# An antibody Fv against a Paenibacillus regulator, one substitution at a time

A single tyrosine is the only aromatic residue at this site. It sits on a helix among acidic side chains, close to a patch of leucine, isoleucine and threonine and to the target's N-terminal loop. The target is a predicted transcriptional regulator from Paenibacillus, and the binder is an antibody Fv.

Target sequence: MGMTVIKTMGELIQDTRRALDITLTQLSEMSGIPKGTISKIEKGDVKRPEFETIRPLAMVLKIPLETLIDYYIETGLLINQQNTI

Starting Fv: VH: QVQLVQSGAEVKKPGASVKVSCKASGYDIRFVPMHWVRQAPGQGLEWMGYIHPIFRDIKYNEKFKGKATMTSDTSASTAYMELSSLRSDDTAVYYCARSIRPRQLPLAYWGQGTTVTVSS VL: DIVMTQSPSTLSASVGDRVTITCKASQSISKYLAWYQQKPGKAPKLLISDASKLQSGVPSRFSGSGSGTEFTLTISSLQPDDFATYFCQQALRPPLTFGQGTKLEIK

Backbone model:
Amino acid sequence: MGMTVIKTMGELIQDTRRALDITLTQLSEMSGIPKGTISKIEKGDVKRPEFETIRPLAMVLKIPLETLIDYYIETGLLINQQNTI
Amino acid sequence: QVQLVQSGAEVKKPGASVKVSCKASGYDIRFVPMHWVRQAPGQGLEWMGYIHPIFRDIKYNEKFKGKATMTSDTSASTAYMELSSLRSDDTAVYYCARSIRPRQLPLAYWGQGTTVTVSS
Amino acid sequence: DIVMTQSPSTLSASVGDRVTITCKASQSISKYLAWYQQKPGKAPKLLISDASKLQSGVPSRFSGSGSGTEFTLTISSLQPDDFATYFCQQALRPPLTFGQGTKLEIK
């Protein structure tokens, strides 16, 4: 639907983590996010992950903010900044 | 600040191959697909495919499968497209291009183009 | 593949004219259409995305409209800098496909 890649936020996190050779345990320790929560996010078991939960994971993985926002906008997970605060 | 700089013009004989490079700056190429578009002399634009490095997702236009091979070197911030078994009708300008945002399809950023001339 | 057909192939016009270029898709592409301008020896420049969304730095005399299968690019008052070739592109899904182009020439 007007998108080049149909991948989930969880797949982005998992594929980036694996490309950096980082384990779930290591990501949990570095981000402060519980390992079980990361696992659920990666598998897509968290339907509407909060941005503030994703942000620490992305910071450790050095995923640019632009990329994260694109996932939220394109999947309808973000509220349009022009219409809401 | 997004900038795409391509390798220089190439003159090749039929049967040879050529590898065009596209060095990106101003963003992290791991997270954004790089598209390749060709334009034969006096002709329109043809989409050849894209490579998305982090997802290892490469999509070729069926017309160019077996002709084109797309790769990337993310540590060098560079994408490549290799054309094999060159023929005279492969003579064209080849562009690398990037969308406005990582997941969108309109192409906002373009390299300057690389002219590949195939003649005997 | 979604076939994009532009009309006219060539358009002769004078500075100050209002010009319209039409692009038709072989199937509905909703609003997912882009317009490009290309001058000789240069890469294409994105003018409009999502049928009507003007890109940053593009003069307001350019506008786009349409949805579904029929789209138009309009230049309200032609300037010397606007003589170029224009392409439409469907942005619904790969493979990305372009119209054959419309060459806008000085009359």

Every structure here, and every verdict on whether binding rises, falls or holds, comes from computation rather than measurement. HC and LC mark the binder's heavy and light chains, and numbering is sequential along each chain. Each round makes one substitution in the reference, the best design so far.

At the start, HC Phe31 and HC Phe55 both lie against target Leu12. CDR-H3 brings arginines to target Glu66, Asp70 and Glu74, while LC Tyr32 and LC Leu92 meet target Gly2.

## Round 1: HC p.Pro33Leu

It would seem that HC p.Pro33Leu, in CDR-H1, leaves predicted affinity lower. The proline rests against target Thr4, whereas the leucine variant cannot be placed reliably. Extra bulk or a looser loop backbone could be responsible, and the proline stays.

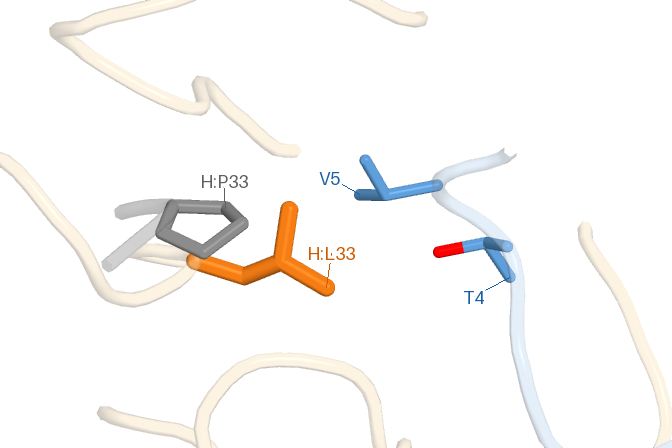
HC p.Pro33Leu beside target Thr4 and Val5, with the old side chain in gray, the new one in orange and target residues in blue. Here and below, any dashes link polar atoms that lie close in one sampled model; a bond that most other predictions lack is treated as absent in the text.

## Round 2: HC p.Gln104His

What is modeled here is HC p.Gln104His, in CDR-H3, and it appears to leave binding about the same. Glutamine grazes target Gly2, Thr4 and Glu74; histidine grazes only Glu74. Elsewhere, HC His52 gains a hydrogen bond to target Tyr71, while HC Tyr50 loses its hold on target Thr4 and HC Arg98 its salt bridge to target Glu66. These changes may cancel, and the reference is unchanged.

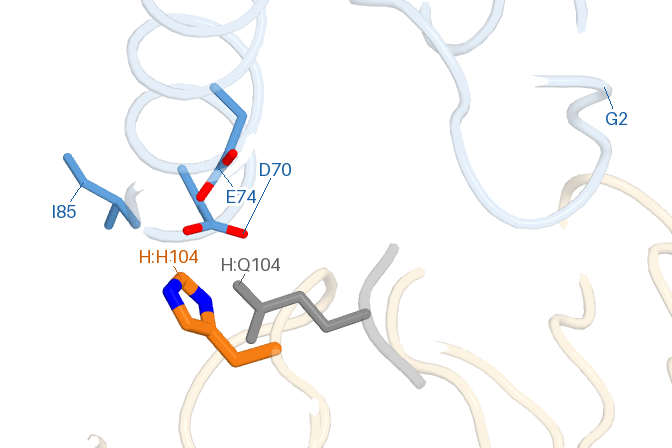
HC p.Gln104His with target Gly2, Asp70 and Glu74.

## Round 3: HC p.Phe55Trp

Consider HC p.Phe55Trp, which is predicted to worsen binding greatly. This CDR-H2 phenylalanine fits against target Val5, Lys7, Leu12 and Asp15. Tryptophan yields no dependable binding geometry, possibly because the indole is too large for that space. The phenylalanine is retained.

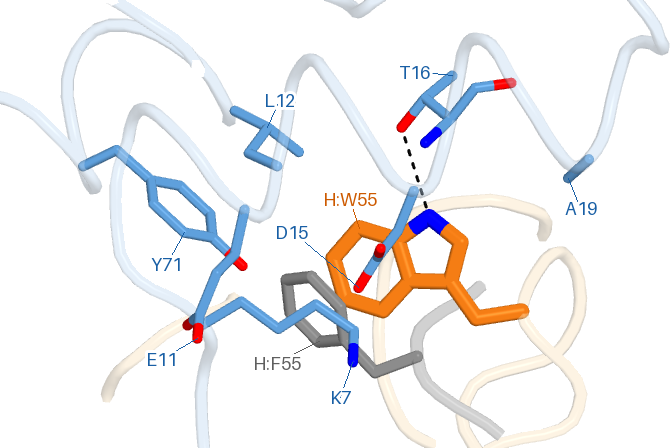
HC p.Phe55Trp among target Lys7, Glu11, Leu12, Asp15 and Tyr71.

## Round 4: HC p.Arg30His

It would seem that HC p.Arg30His leaves computed affinity far lower. The CDR-H1 arginine only brushes target Leu20, Leu61 and Lys62, yet with histidine the placement of the Fv becomes uncertain. Such light contacts do not explain so large a loss. Arginine remains.

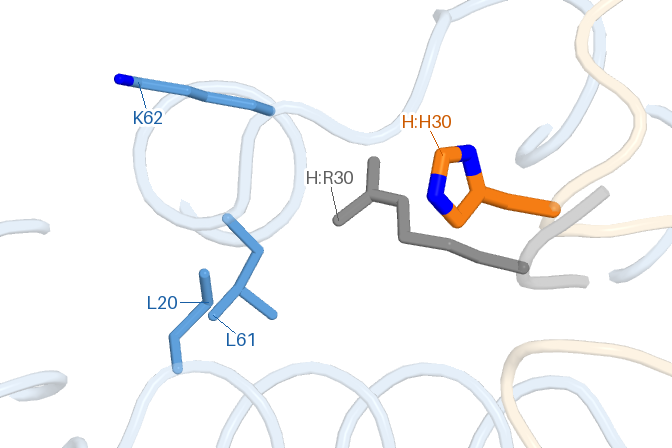
HC p.Arg30His near target Leu20, Leu61 and Lys62.

## Round 5: HC p.Val32Tyr

The substitution modeled next is HC p.Val32Tyr, in CDR-H1, and it appears to enhance binding. Valine has no stable contact with the target, while tyrosine just reaches target Glu66 and Thr67. HC Pro102 also settles against Thr67, although the salt bridges from HC Arg98 to target Glu66 and from HC Arg101 to target Glu74 disappear. The larger ring may fill space beside this helix, but the contacts explain the gain only partly. This design becomes the reference.

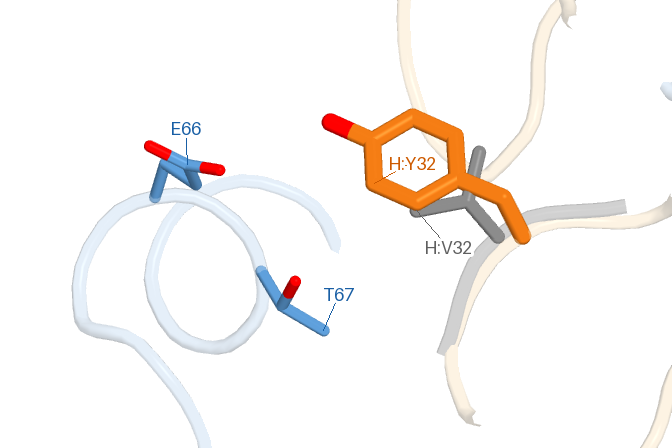
HC p.Val32Tyr beside target Glu66 and Thr67.

## Round 6: HC p.Tyr32Lys

Consider HC p.Tyr32Lys at the same position, which sharply worsens predicted binding. The light contact with target Glu66 and Thr67 gives way to a complex with no trustworthy arrangement. Lysine looks a natural partner for an acidic helix, but a flexible cation apparently cannot stand in for the phenol ring. Tyrosine is kept.

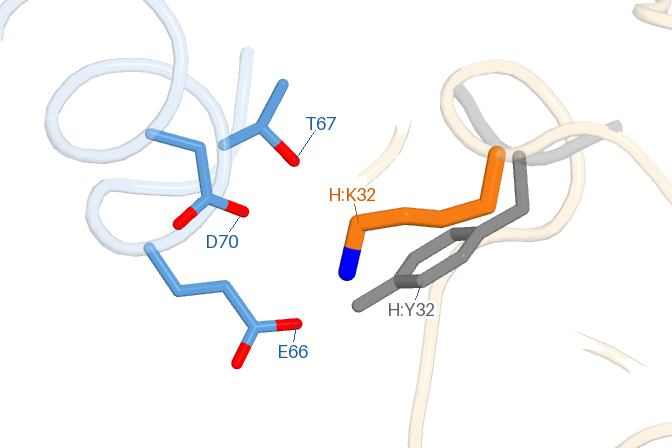
HC p.Tyr32Lys with target Glu66, Thr67 and Asp70.

## Round 7: HC p.Pro102Ala

It would seem that HC p.Pro102Ala leaves predicted affinity about where it was. The CDR-H3 proline lies against target Thr67 and Asp70, and alanine meets target Tyr71 instead. HC Pro33, Tyr50 and Arg103 all lose contacts with target Thr4, which suggests that those contacts are either dispensable or compensated. The reference keeps its proline.

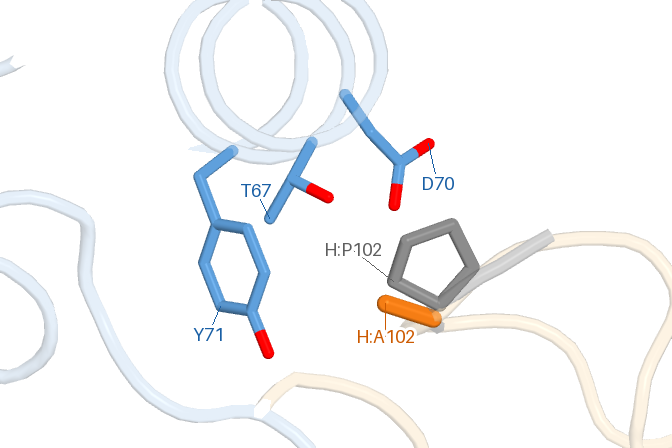
HC p.Pro102Ala with target Thr67, Asp70 and Tyr71.

## Round 8: HC p.Phe31Tyr

What is modeled in this case is HC p.Phe31Tyr, and it appears to impair binding severely. The CDR-H1 phenylalanine sits among target Leu12, Thr16, Ile63, Pro64 and Thr67. Tyrosine loses Thr16 and the Fv shifts, giving up contacts with target Thr4 and Val5. New hydrogen bonds, from the HC Tyr31 backbone to target Tyr71 and from HC Tyr32 to target Asp70, do not rescue it. This largely nonpolar patch probably accommodates a hydroxyl poorly, and the substitution is dropped.

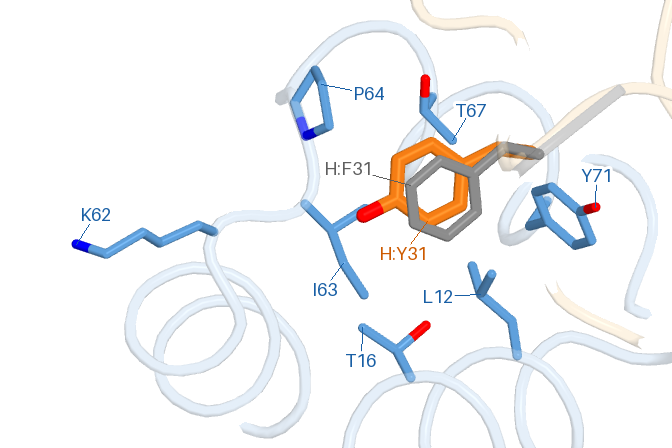
HC p.Phe31Tyr among target Leu12, Thr16, Ile63, Pro64, Thr67 and Tyr71.

## Round 9: HC p.Arg103Ser

Consider HC p.Arg103Ser, in CDR-H3, which is predicted to improve binding. Arginine stretches across target Asp70, Tyr71 and Glu74, hydrogen-bonding to the backbone of target Lys7 and, through its own backbone, to Asp70. Serine keeps the main-chain hydrogen bond with target Thr4, touches target Met3, and bonds to Glu74 through both backbone and hydroxyl. A short hydroxyl side chain beside a backbone amide is a classic partner for a carboxylate, which may account for the gain.

CDR-H1 may contribute too: HC Asp28 now meets target Pro64, the HC Phe31 backbone bonds to target Tyr71, and HC Tyr32 bonds to target Thr67. Some contacts with target Thr4 and Val5 are lost. The new reference carries HC Tyr32 and Ser103.

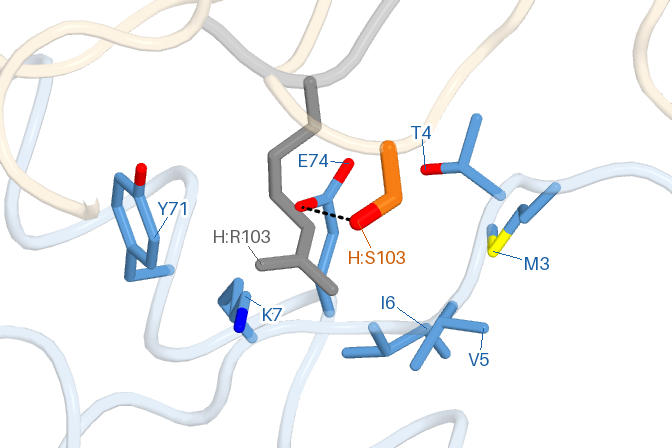
HC p.Arg103Ser with target Met3, Thr4, Lys7, Tyr71 and Glu74.

## Round 10: HC p.Phe31Tyr

It would seem that HC p.Phe31Tyr, repeated on the new reference, leaves computed affinity lower. The backbone bond to target Tyr71 survives, but the ring again loses target Thr16, and HC Asp28 comes off target Pro64. A loss in both backgrounds suggests that the hydroxyl itself is the trouble. Phenylalanine stays.

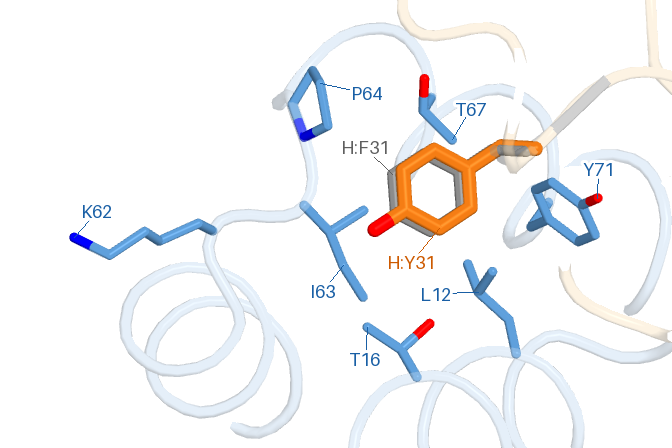
HC p.Phe31Tyr with target Leu12, Thr16, Pro64 and Tyr71.

## Round 11: HC p.Arg30Met

Modeled here is HC p.Arg30Met, and it appears to impair binding. Arginine skims target Thr16, Leu20, Leu61 and Lys62, whereas methionine holds no lasting contact. Since histidine also fared badly, reach and positive charge may matter together at this edge of the site. The reference stands.

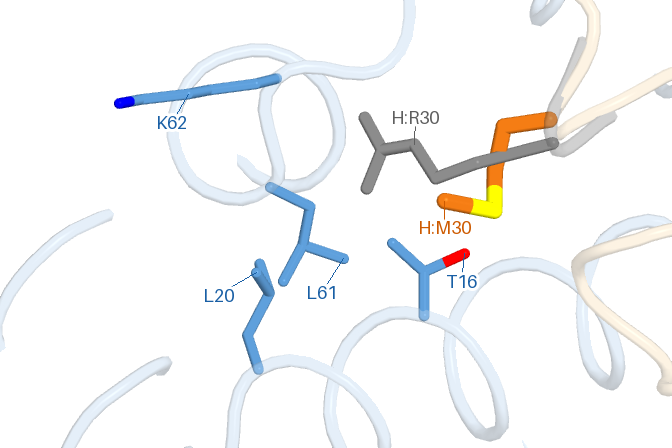
HC p.Arg30Met near target Thr16, Leu20, Leu61 and Lys62.

## Round 12: HC p.Asp57Arg

Consider HC p.Asp57Arg, in CDR-H2, which tends to worsen binding in the prediction. Aspartate has no persistent partner on the target. Arginine brushes target Thr4 and Val5, while HC Phe55 loses its contact with target Glu11. A positive charge near target Lys7 may be unwelcome, and the aspartate is kept.

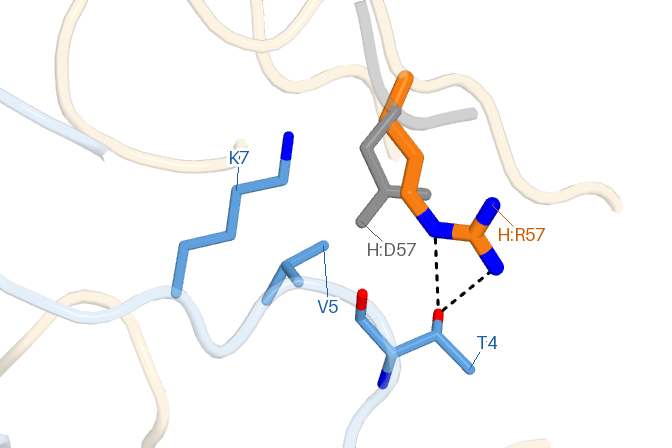
HC p.Asp57Arg near target Thr4, Val5 and Lys7.

## Round 13: HC p.Tyr50His

It would seem that HC p.Tyr50His leaves predicted affinity essentially unchanged. By now this CDR-H2 tyrosine only grazes target Thr4, and histidine does the same. HC Ser103 picks up target Ile6 without evident benefit. The position seems peripheral, and the substitution is not carried forward.

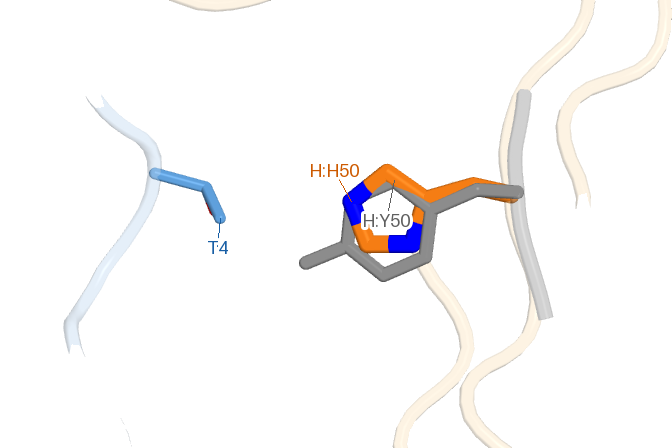
HC p.Tyr50His beside target Thr4.

## Round 14: HC p.Phe55Leu

What is modeled now is HC p.Phe55Leu, and it appears to weaken binding greatly. In the reference, the ring spans target Lys7, Glu11, Leu12, Asp15 and Tyr71; leucine keeps only Lys7 and Asp15. Together with the tryptophan result, this suggests a space sized for a phenyl ring, where hydrophobicity alone is insufficient. Phenylalanine remains.

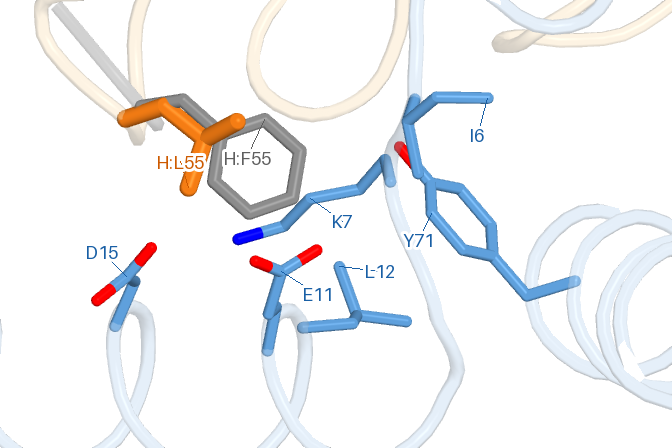
HC p.Phe55Leu among target Lys7, Glu11, Leu12, Asp15 and Tyr71.

## Round 15: HC p.Ile54Gln

Consider HC p.Ile54Gln, in CDR-H2, which is expected to worsen binding. Isoleucine presses on target Thr16, while glutamine only skims target Asp15 and Thr16. HC Phe31 also loses Thr16, and HC Phe55 loses target Glu11. The branched nonpolar side chain may help seat both rings, and it is retained.

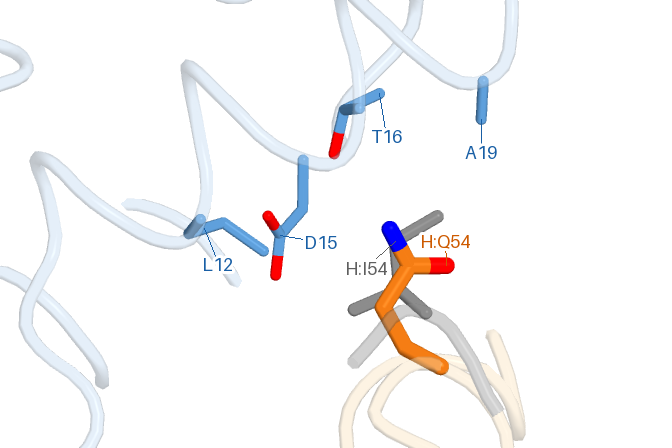
HC p.Ile54Gln with target Leu12, Asp15, Thr16 and Ala19.

## Round 16: HC p.Tyr32His

It would seem that HC p.Tyr32His leaves computed affinity far lower. Tyrosine now rests on target Thr67 and hydrogen-bonds to both Thr67 and Asp70. Histidine makes no consistent contact, and HC Asp28 and Arg101 lose their packing against target Pro64 and Glu74, respectively. The imidazole is probably too short to reach where the phenol does, so tyrosine stays.

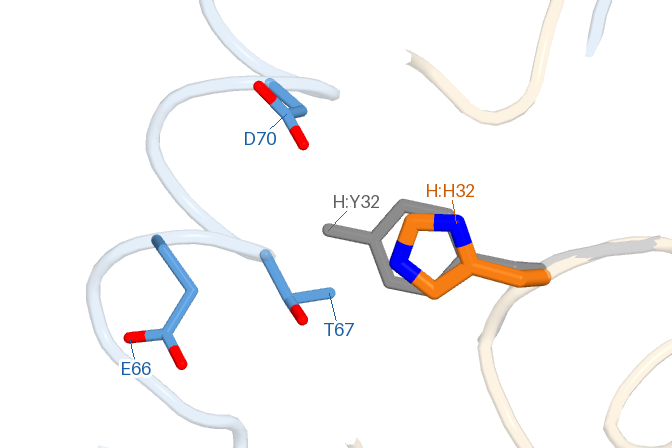
HC p.Tyr32His with target Glu66, Thr67 and Asp70.

## Round 17: HC p.Ile54Pro

The substitution modeled here is HC p.Ile54Pro, and it appears to impair binding severely. Proline gives up the contact with target Thr16, and CDR-H1 loosens at target Thr16, Pro64 and Thr67. Beyond removing packing surface, proline may distort CDR-H2, which would explain a heavier cost than that of glutamine. Isoleucine is kept.

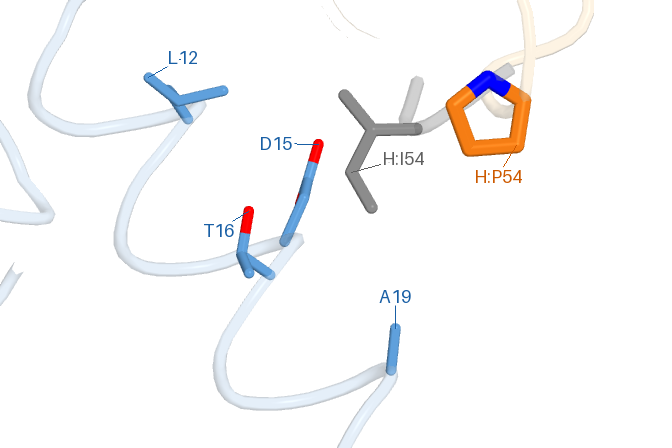
HC p.Ile54Pro with target Leu12, Asp15, Thr16 and Ala19.

## Round 18: HC p.Ile100Arg

Consider HC p.Ile100Arg, in CDR-H3, which is predicted to improve binding. Both side chains only graze target Asp70, so direct contacts do not explain the gain. Longer-range attraction to the acidic helix is plausible, as is the removal of an exposed nonpolar group. This design becomes the reference.

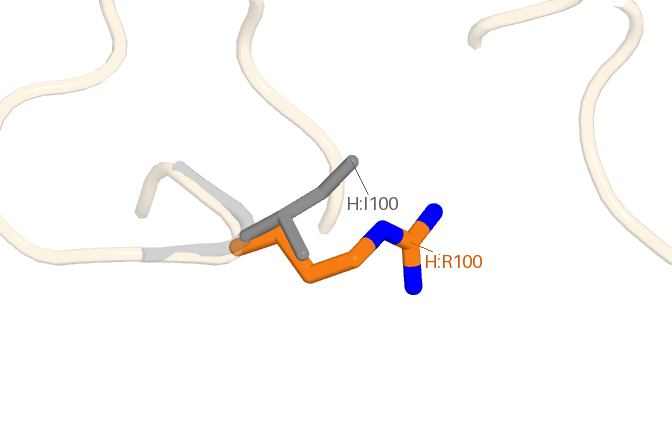
HC p.Ile100Arg, with no target residue close enough to be drawn.

## The resulting Fv

The best design overall carries HC p.Val32Tyr, p.Ile100Arg and p.Arg103Ser, with the LC unchanged. It is predicted to bind far better than the starting Fv, and its interface is modeled with confidence.

Final Fv: VH: QVQLVQSGAEVKKPGASVKVSCKASGYDIRFYPMHWVRQAPGQGLEWMGYIHPIFRDIKYNEKFKGKATMTSDTSASTAYMELSSLRSDDTAVYYCARSRRPSQLPLAYWGQGTTVTVSS VL: DIVMTQSPSTLSASVGDRVTITCKASQSISKYLAWYQQKPGKAPKLLISDASKLQSGVPSRFSGSGSGTEFTLTISSLQPDDFATYFCQQALRPPLTFGQGTKLEIK

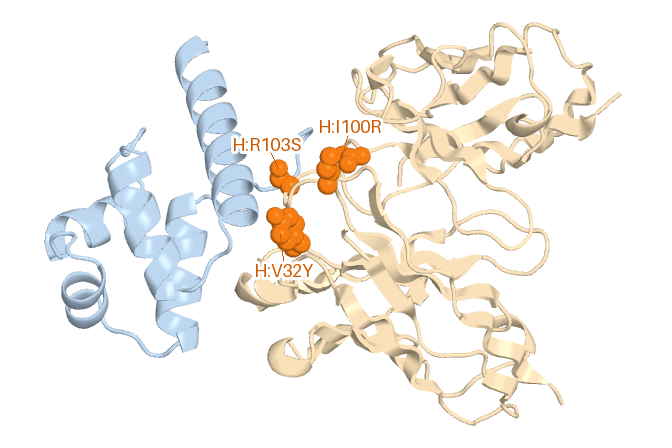
The whole final complex, with the target in pale blue, the binder in pale orange and the side chains that differ from the start as orange spheres.

## What this target wants from a binder

The predictions favor phenylalanine at both HC 31 and HC 55, flanking target Leu12, with HC Ile54 against target Thr16. Target Tyr71 is held by hydrogen bonds from HC His52 and the HC Phe31 backbone, and by packing from HC Phe55 and Pro102.

Along the acidic helix, they favor well-placed hydroxyls: a long aromatic one at HC 32 for target Thr67 and Asp70, and a short one at HC 103 for target Glu74. HC Arg101 supplies a salt bridge to target Asp70, though it is never varied. Arginine is also preferred at HC 30 and HC 100, despite little direct contact. HC 50, 102 and 104 each tolerate the one alternative tried.

The predictions argue against resizing HC Phe55, adding a hydroxyl to HC Phe31, putting glutamine or proline at HC 54, histidine at HC 32, or leucine at HC 33. Nor do they favor positive charge everywhere: lysine at HC 32 and arginine at HC 57 both lower predicted binding, and serine does better than arginine at HC 103.